# Redesigning a minibinder for ribose 5-phosphate isomerase

The target was ribose 5-phosphate isomerase from *Clostridium*.

Target sequence: MIDRYYKIIELLCTYYDIDINQSKDFLRSRENKYMFLLLMKKYDCVKKEELMNILKAKSSRSINYNVKKAEEKFLINKEFRDKYLYVEEEIEKML

Starting binder: SREEIRRLYEAFQAAADALQERRDAALRAAGPDGQEEVEEAFRDPIEELREVYLEILELEREQ

In silico complex, binder last:
Amino acid sequence: MIDRYYKIIELLCTYYDIDINQSKDFLRSRENKYMFLLLMKKYDCVKKEELMNILKAKSSRSINYNVKKAEEKFLINKEFRDKYLYVEEEIEKML
Amino acid sequence: SREEIRRLYEAFQAAADALQERRDAALRAAGPDGQEEVEEAFRDPIEELREVYLEILELEREQ
Repeated sequence: MIDRYYKIIELLCTYYDIDINQSKDFLRSRENKYMFLLLMKKYDCVKKEELMNILKAKSSRSINYNVKKAEEKFLINKEFRDKYLYVEEEIEKML
Repeated sequence: SREEIRRLYEAFQAAADALQERRDAALRAAGPDGQEEVEEAFRDPIEELREVYLEILELEREQ
């Protein structure tokens, strides 16, 4: 069975029309990083140490800060919220 | 029920949109120098909205 993490990454790459081999470059965008962080938190896919490696974060404090910013964007930005909810619905179809 | 959960999501999104409109209006009124004060003032309402969203998620899992 494919790890839940990889299923989510494949769906994100499809949604954003990017090559899965370029997924690390995808995460350099702030909006994309926020989308990724919200999904990792909801589906509990990876440990915080793994998130730090994936995002090249210097500390767990940096991860916590970005998760909080992602949550704020989701709460007060309709465009971003609509994108997240659409992706979340597609993931639920896979599970 | 699924219909009840859908209605809760719709109410949540309406509340989120209204909060965004209030915050944007406050930002326009405060101008660039007042941005930090507006963000501080909206911290608690945003947290309250987050709590509503989390309760909806909990109810959804109970189905």

All structures and binding outcomes here were computed, and none was measured experimentally.

## Step 1: Asp17→Tyr/Arg50→Asn

In the starting binder, the first parent, Asp17 on helix 1 formed a salt bridge with target Arg81. Arg50 on helix 2 paired with target Glu71, rested against Leu75 and lay near Lys41.

With tyrosine and asparagine swapped in, predicted binding ended up far weaker. The variant had no reliable placement on the target. Losing both salt bridges was a plausible cause, though the two effects could not be separated.

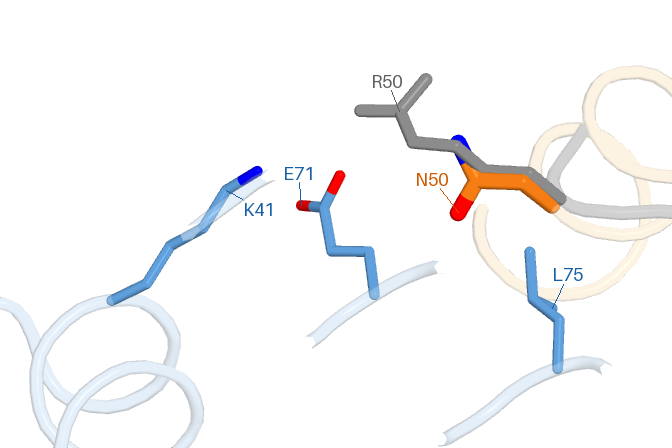
Arg50→Asn overlaid on the parent's pose, with the old side chain gray, the new one orange and target Lys41, Glu71 and Leu75 blue. In every panel, a dashed line is a polar contact in that particular model; only those that persist from model to model count as bonds in the text.

## Step 2: Tyr53→Gln/Arg61→Glu

On helix 2, binder Tyr53 leaned against target Phe74, while Arg61 sat near another positive charge, target Lys42.

The modeled pair appeared to impair binding severely, and no convincing complex emerged. Glutamate should suit a nearby lysine, so suspicion fell on the lost aromatic ring, although neither replacement was tested alone.

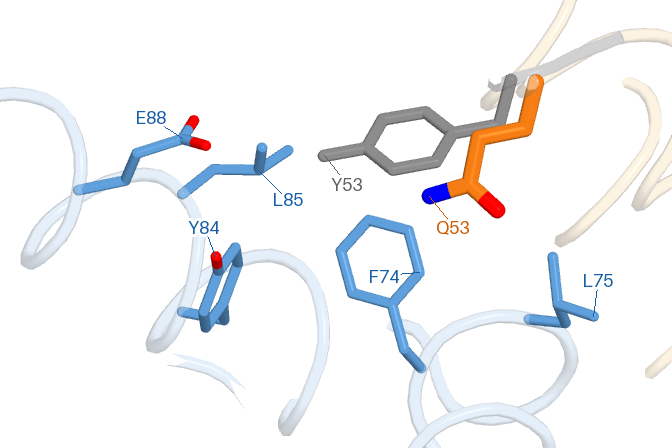
Tyr53→Gln with target Phe74, Leu75, Tyr84, Leu85 and Glu88.

## Step 3: Arg23→Gln/Leu49→Ala

Binder Arg23 on helix 1 touched target Ile76, and Leu49 on helix 2 touched target Leu75.

With both shortened, the binder was predicted to grip far worse, and its position became uncertain. The smaller side chains may have left these adjacent hydrophobic residues poorly covered.

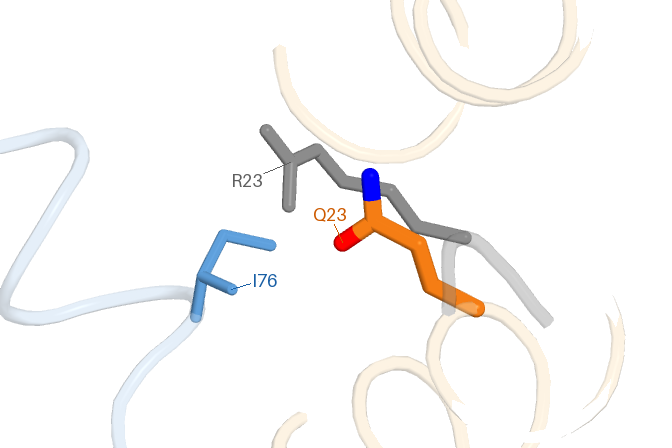
Arg23→Gln beside target Ile76.

## Step 4: Arg50→Ile

This replacement changed only binder Arg50, the partner of target Glu71 and Leu75.

The prediction marked it as probably a worse binder, without a dependable bound structure. Isoleucine cannot form a salt bridge, and its branch next to the backbone may have hindered any compensating packing.

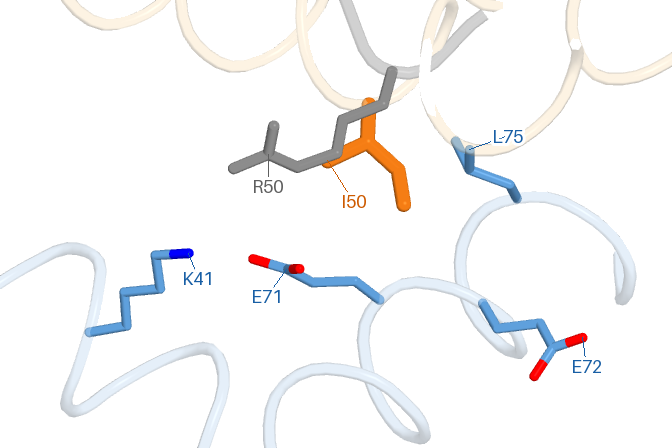
Arg50→Ile with target Lys41, Glu71, Glu72 and Leu75.

## Step 5: Arg50→Tyr

Here an aromatic ring replaced the binder arginine that reached target Glu71 and Leu75.

In the calculations, tyrosine appeared to compromise binding. No clear pose was found, but a rigid ring may have fitted poorly where a flexible chain had lain.

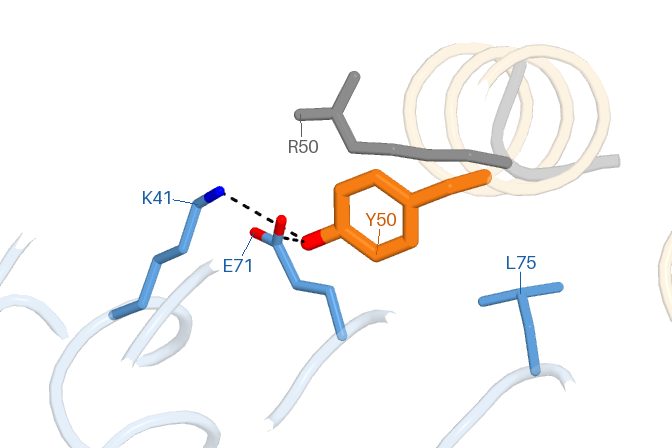
Arg50→Tyr with target Lys41, Glu71 and Leu75.

## Step 6: Arg50→Leu

Binder Arg50 next became leucine, again removing the charge that paired with target Glu71.

Once this replacement was made, binding was expected to be comparable, and the parent stayed. Leu50 nestled against target Glu71 and Leu75, while binder Asp17 gained a salt bridge to target Lys78. Leucine branches farther from the backbone than isoleucine and suits helices better, which may have helped it stand in for arginine's hydrocarbon stem.

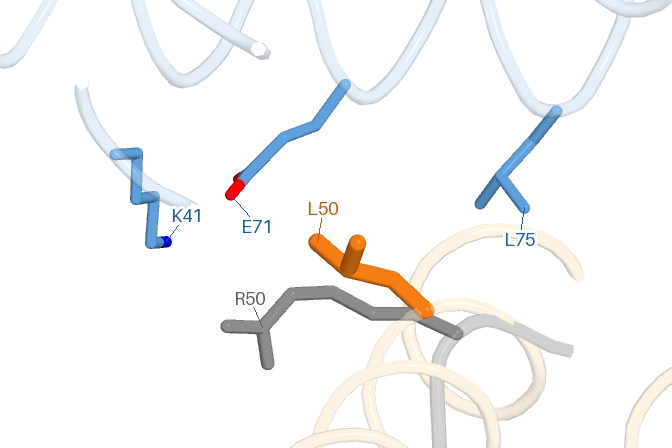
Arg50→Leu with target Lys41, Glu71 and Leu75.

## Step 7: Arg50→Gln/Tyr53→Phe

This step neutralized binder Arg50 opposite target Glu71 and removed the hydroxyl from binder Tyr53, which touched target Phe74.

The swap left a far weaker predicted binder with no trustworthy pose. Glutamine may have supplied neither arginine's charge nor leucine's hydrophobic surface, but the missing hydroxyl could also have mattered.

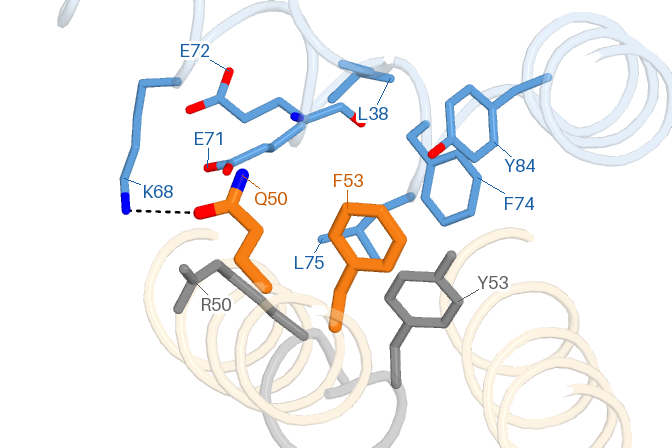
Arg50→Gln/Tyr53→Phe among target residues including Glu71, Phe74 and Leu75.

## Step 8: Arg23→Tyr/Arg61→Gln

Two binder arginines changed: Arg23, lying against target Ile76, and Arg61, near target Lys42.

Modeled together, the replacements appeared to enhance binding, and this design became the parent. Tyr23 kept the Ile76 contact, Gln61 had no consistent partner, and binder Gln20 lost a hydrogen bond to the Ile76 backbone. A broader cover for Ile76, less repulsion from Lys42, or both could explain the gain.

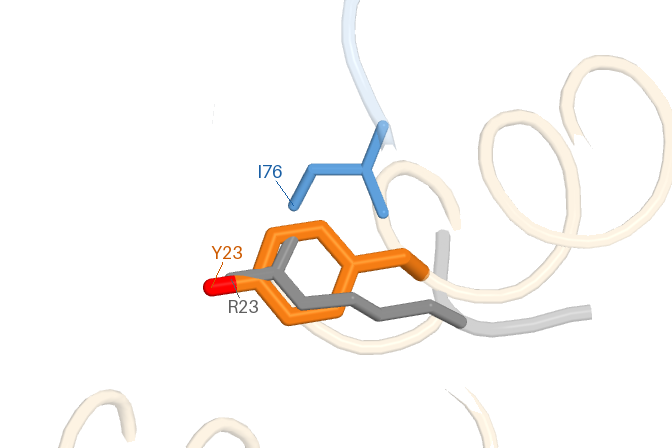
Arg23→Tyr beside target Ile76.

## Step 9: Tyr9→Lys

Binder Tyr9, early in helix 1, had made no lasting contact with the target.

With lysine there, the predicted grip improved, and the replacement was kept. Lys9 formed a salt bridge with target Glu88, which probably outweighed its closeness to target Lys42. The pose also shifted. Binder Phe12 traded target Arg81 for Phe74, Asp17 gained a salt bridge with target Lys78, Gln20 left target Asn77, and Glu47 approached the like-charged target Glu72.

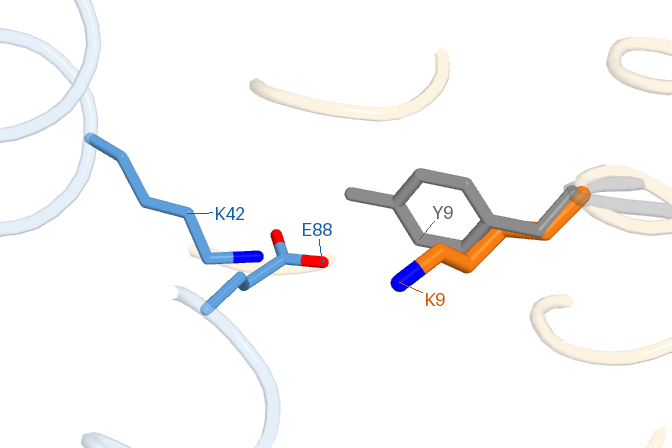
Tyr9→Lys with target Lys42 and Glu88, the old binder overlaid on the new pose.

## Step 10: Gln20→Tyr/Leu57→Trp

Binder Gln20 lay against target Ile76 and Lys78, and Leu57 on helix 2 against target Lys41 and Lys42.

The computed verdict was probably a much worse binder, with no settled placement. Both positions were already in contact, so either larger ring may have crowded the interface.

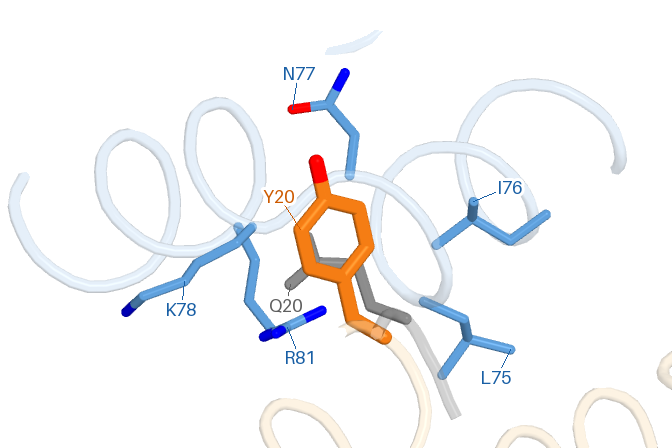
Gln20→Tyr with target Leu75, Ile76, Asn77, Lys78 and Arg81.

## Step 11: Leu49→Met/Glu62→Ala

Binder Leu49 touched target Leu75, whereas Glu62, near the binder's C-terminus, had no regular partner.

According to the prediction, the pair appeared to boost binding, and both were carried forward. Met49 still touched Leu75 and Ala62 stayed uninvolved, so the contacts did not explain the gain. Flexible methionine may simply have fitted more snugly, but its effect was not isolated.

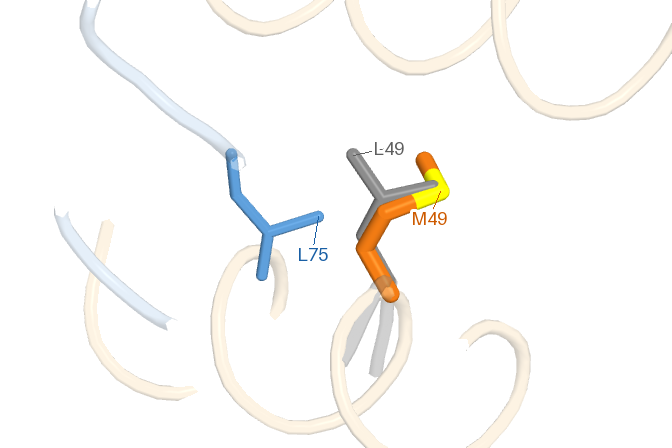
Leu49→Met beside target Leu75.

## Step 12: Tyr23→Phe/Asp24→Leu

Binder Tyr23 covered target Ile76, while its neighbor Asp24 made no sustained target contact.

With both made more hydrophobic, binding was expected to be poorer. Phe23 still met Ile76, and Leu24 found no partner. Binder Gln20 even gained contact with target Asn77 and hydrogen bonds to the Ile76 and Lys78 backbones. These contacts offered no clear reason for the decline.

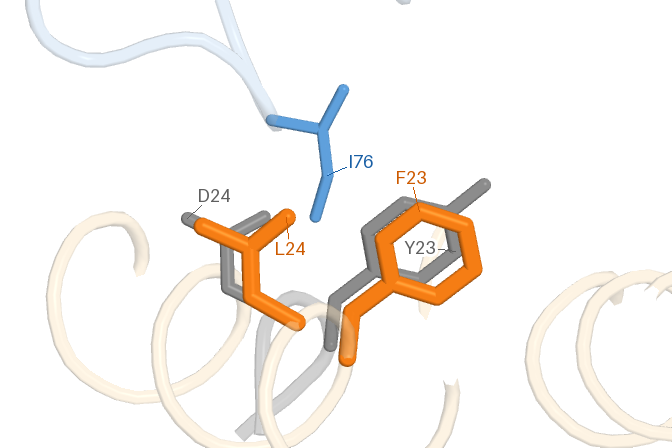
Tyr23→Phe/Asp24→Leu with target Ile76.

## Step 13: Asp17→Tyr/Ile46→Leu

Binder Asp17 held salt bridges with target Lys78 and Arg81, and Ile46 on helix 2 touched target Glu72 and Ile76.

Swapping in tyrosine and leucine produced a weaker predicted binder. Tyr17 only grazed Arg81, and Leu46 exchanged Ile76 for Leu75. Binder Gln20 gained a hydrogen bond to Arg81, but Lys9 lost its bridge to target Glu88 and Phe12 left target Phe74. The lost charge pairs and altered packing may both have contributed.

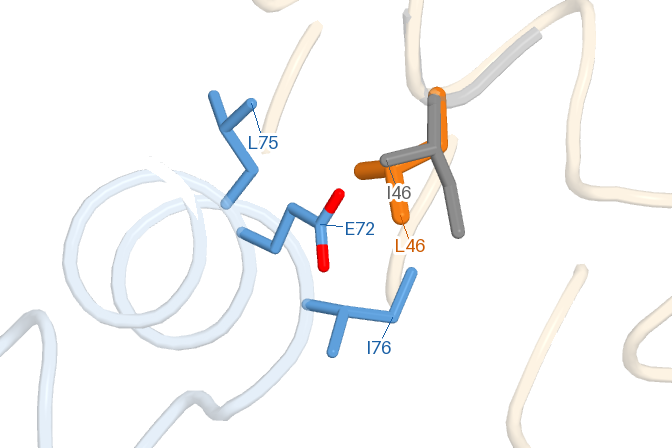
Ile46→Leu with target Glu72, Leu75 and Ile76.

## Step 14: Phe12→Leu

In the parent, Phe12 on helix 1 rested against target Phe74 and Leu75.

Modeling leucine there appeared to enhance binding, giving a new parent. Leu12 kept only the Leu75 contact, and binder Asp17 lost its bridge to target Lys78. However, binder Ala16 now reached Leu75, while Gln20 touched target Asn77 and hydrogen-bonded to the Lys78 backbone. The smaller side chain perhaps let helix 1 settle closer.

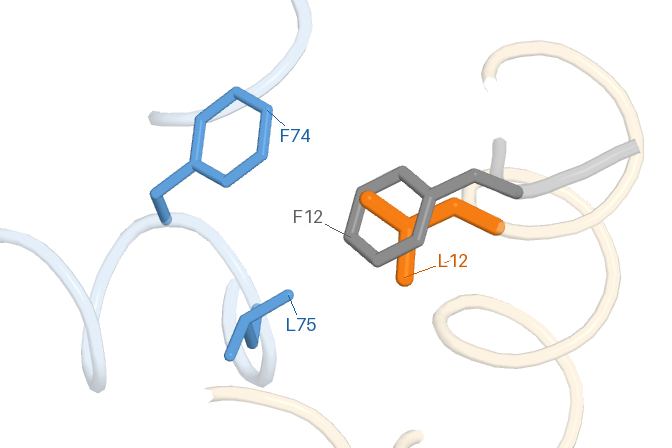
Phe12→Leu with target Phe74 and Leu75.

## Step 15: Gln35→Ala

Binder Gln35, near the start of helix 2, had no persistent target contact.

With alanine, the predicted grip was about the same, and the parent was retained. Ala35 also lacked a partner, consistent with a position outside the interface.

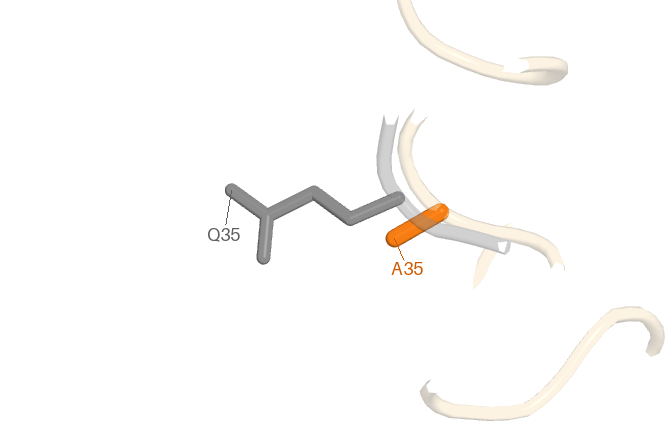
Gln35→Ala, with no target residue near enough to draw.

## Step 16: Asp17→Asn

Binder Asp17, paired with target Arg81, became its uncharged counterpart.

The prediction read as probably a neutral change, and it was not kept. Asn17 hydrogen-bonded to Arg81 and leaned on target Lys78, which apparently made up for the salt bridge.

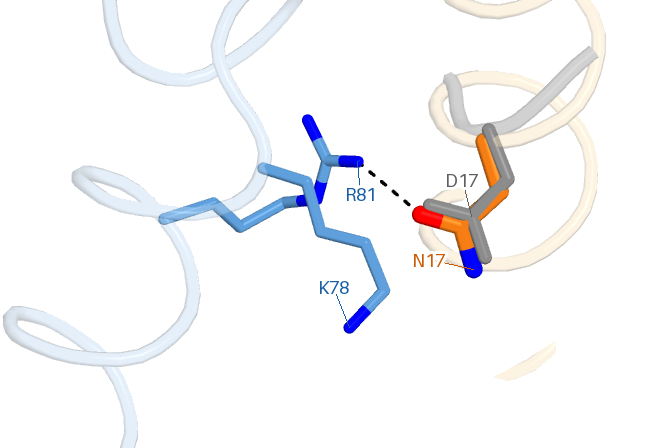
Asp17→Asn with target Lys78 and Arg81.

## Step 17: Lys9→Tyr

Binder Lys9, bridged to target Glu88 and close to Lys42, returned to its original tyrosine.

In the calculations, this appeared to compromise binding. Tyr9 merely brushed Lys42, and binder Gln20 lost a hydrogen bond to target Arg81. Together with step 9, this suggested that the charge pair with Glu88 mattered.

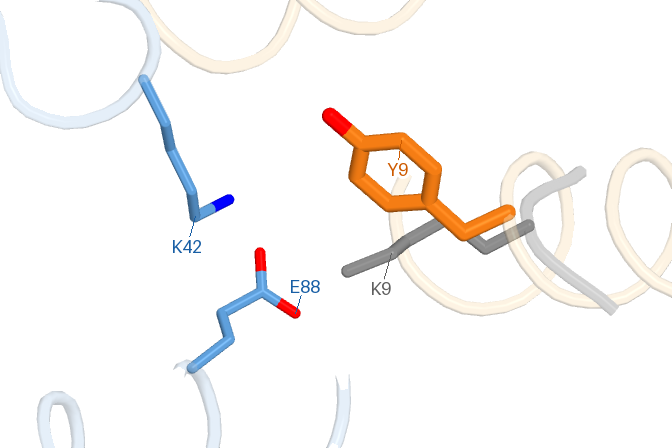
Lys9→Tyr with target Lys42 and Glu88.

## Step 18: Arg50→Phe

By now, binder Arg50 lay along target Lys68, Glu71 and Leu75, pairing with Glu71 despite the lysine's nearby positive charge.

With phenylalanine in its place, binding was expected to be far poorer, and the binder could not be placed reliably. As with tyrosine, a stiff ring probably sacrificed the salt bridge without fitting the space.

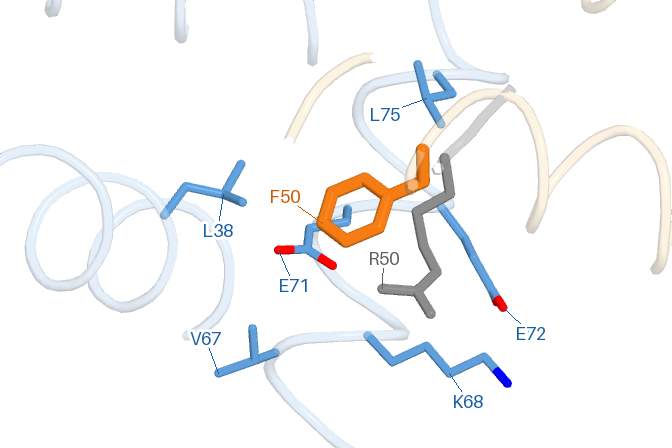
Arg50→Phe overlaid on the parent's pose, with target residues including Lys68, Glu71 and Leu75.

## Step 19: Leu8→Lys/Gln13→Val/Asp33→Ala/Glu37→Ala

Of these binder residues, only Gln13 on helix 1 consistently touched the target, at Leu85. Leu8 shared its helix, and Asp33 and Glu37 sat on helix 2.

With all four swapped in, predicted binding ended up stronger, and they were kept. Val13 touched Leu85, while the others stayed out of contact. Valine may suit that hydrophobic neighbor better, but changes in overall charge or helix stability could also have helped.

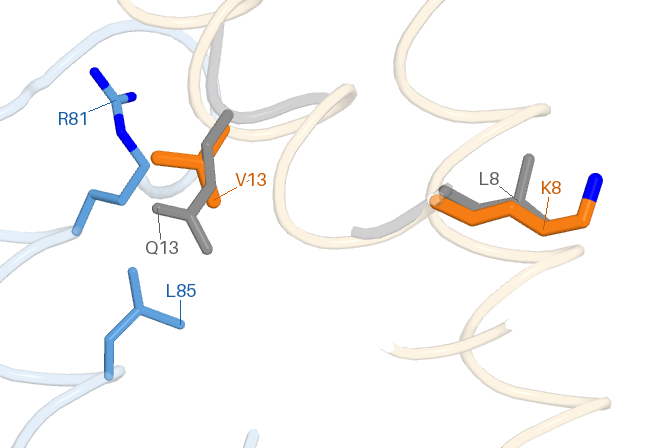
Gln13→Val/Leu8→Lys with target Arg81 and Leu85.

## The resulting design

The best design came from step 19 and also carried the replacements from steps 8, 9, 11 and 14. It was predicted to bind far better than the start, with a confidently modeled interface.

Final binder: SREEIRRKKEALVAAADALQERYDAALRAAGPAGQEAVEEAFRDPIEEMREVYLEILELEQAQ

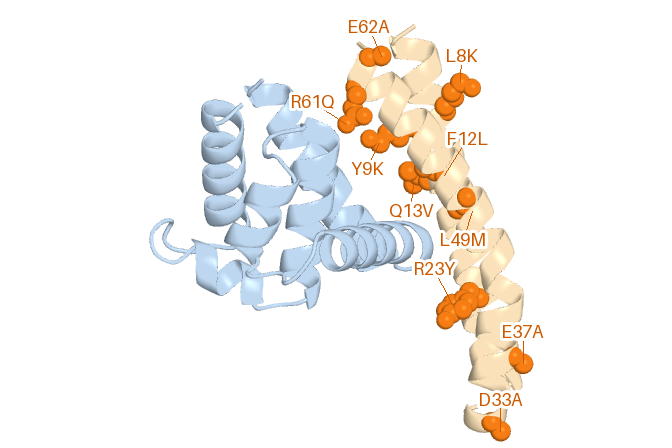
The final complex, with the target pale blue, the binder pale orange and side chains that differ from the start as orange spheres.

## What this target wants from a binder

The predictions favored hydrophobic cover for target Leu75 and Ile76. In the final binder, Ala16 and Met49 met Leu75, while Leu19, Tyr23 and Ile46 surrounded Ile76. Nearby, Tyr53 touched target Phe74, Val13 target Leu85, and Leu57 target Lys41 and Lys42. Bigger was not always better: leucine beat phenylalanine at binder position 12.

Around that patch, the models favored complementary polar groups. The clearest case was binder Lys9 opposite target Glu88, supported by replacements in both directions. Position 17 accepted aspartate or asparagine facing target Arg81, and Gln20 hydrogen-bonded to that arginine and the target's Lys78 backbone. Target Lys42 ended up with a salt bridge from binder Glu60 and a backbone hydrogen bond from Gln61. Binder position 50 did best with arginine, or leucine in the starting design, lying across target Glu71 and Leu75.

The predictions argued against aromatic rings or isoleucine at binder position 50. More tentatively, because these replacements came in pairs, they also disfavored tyrosine at 17, large rings at 20 and 57, shortening 23 and 49 together, making 23 and 24 more hydrophobic, and giving up Tyr53.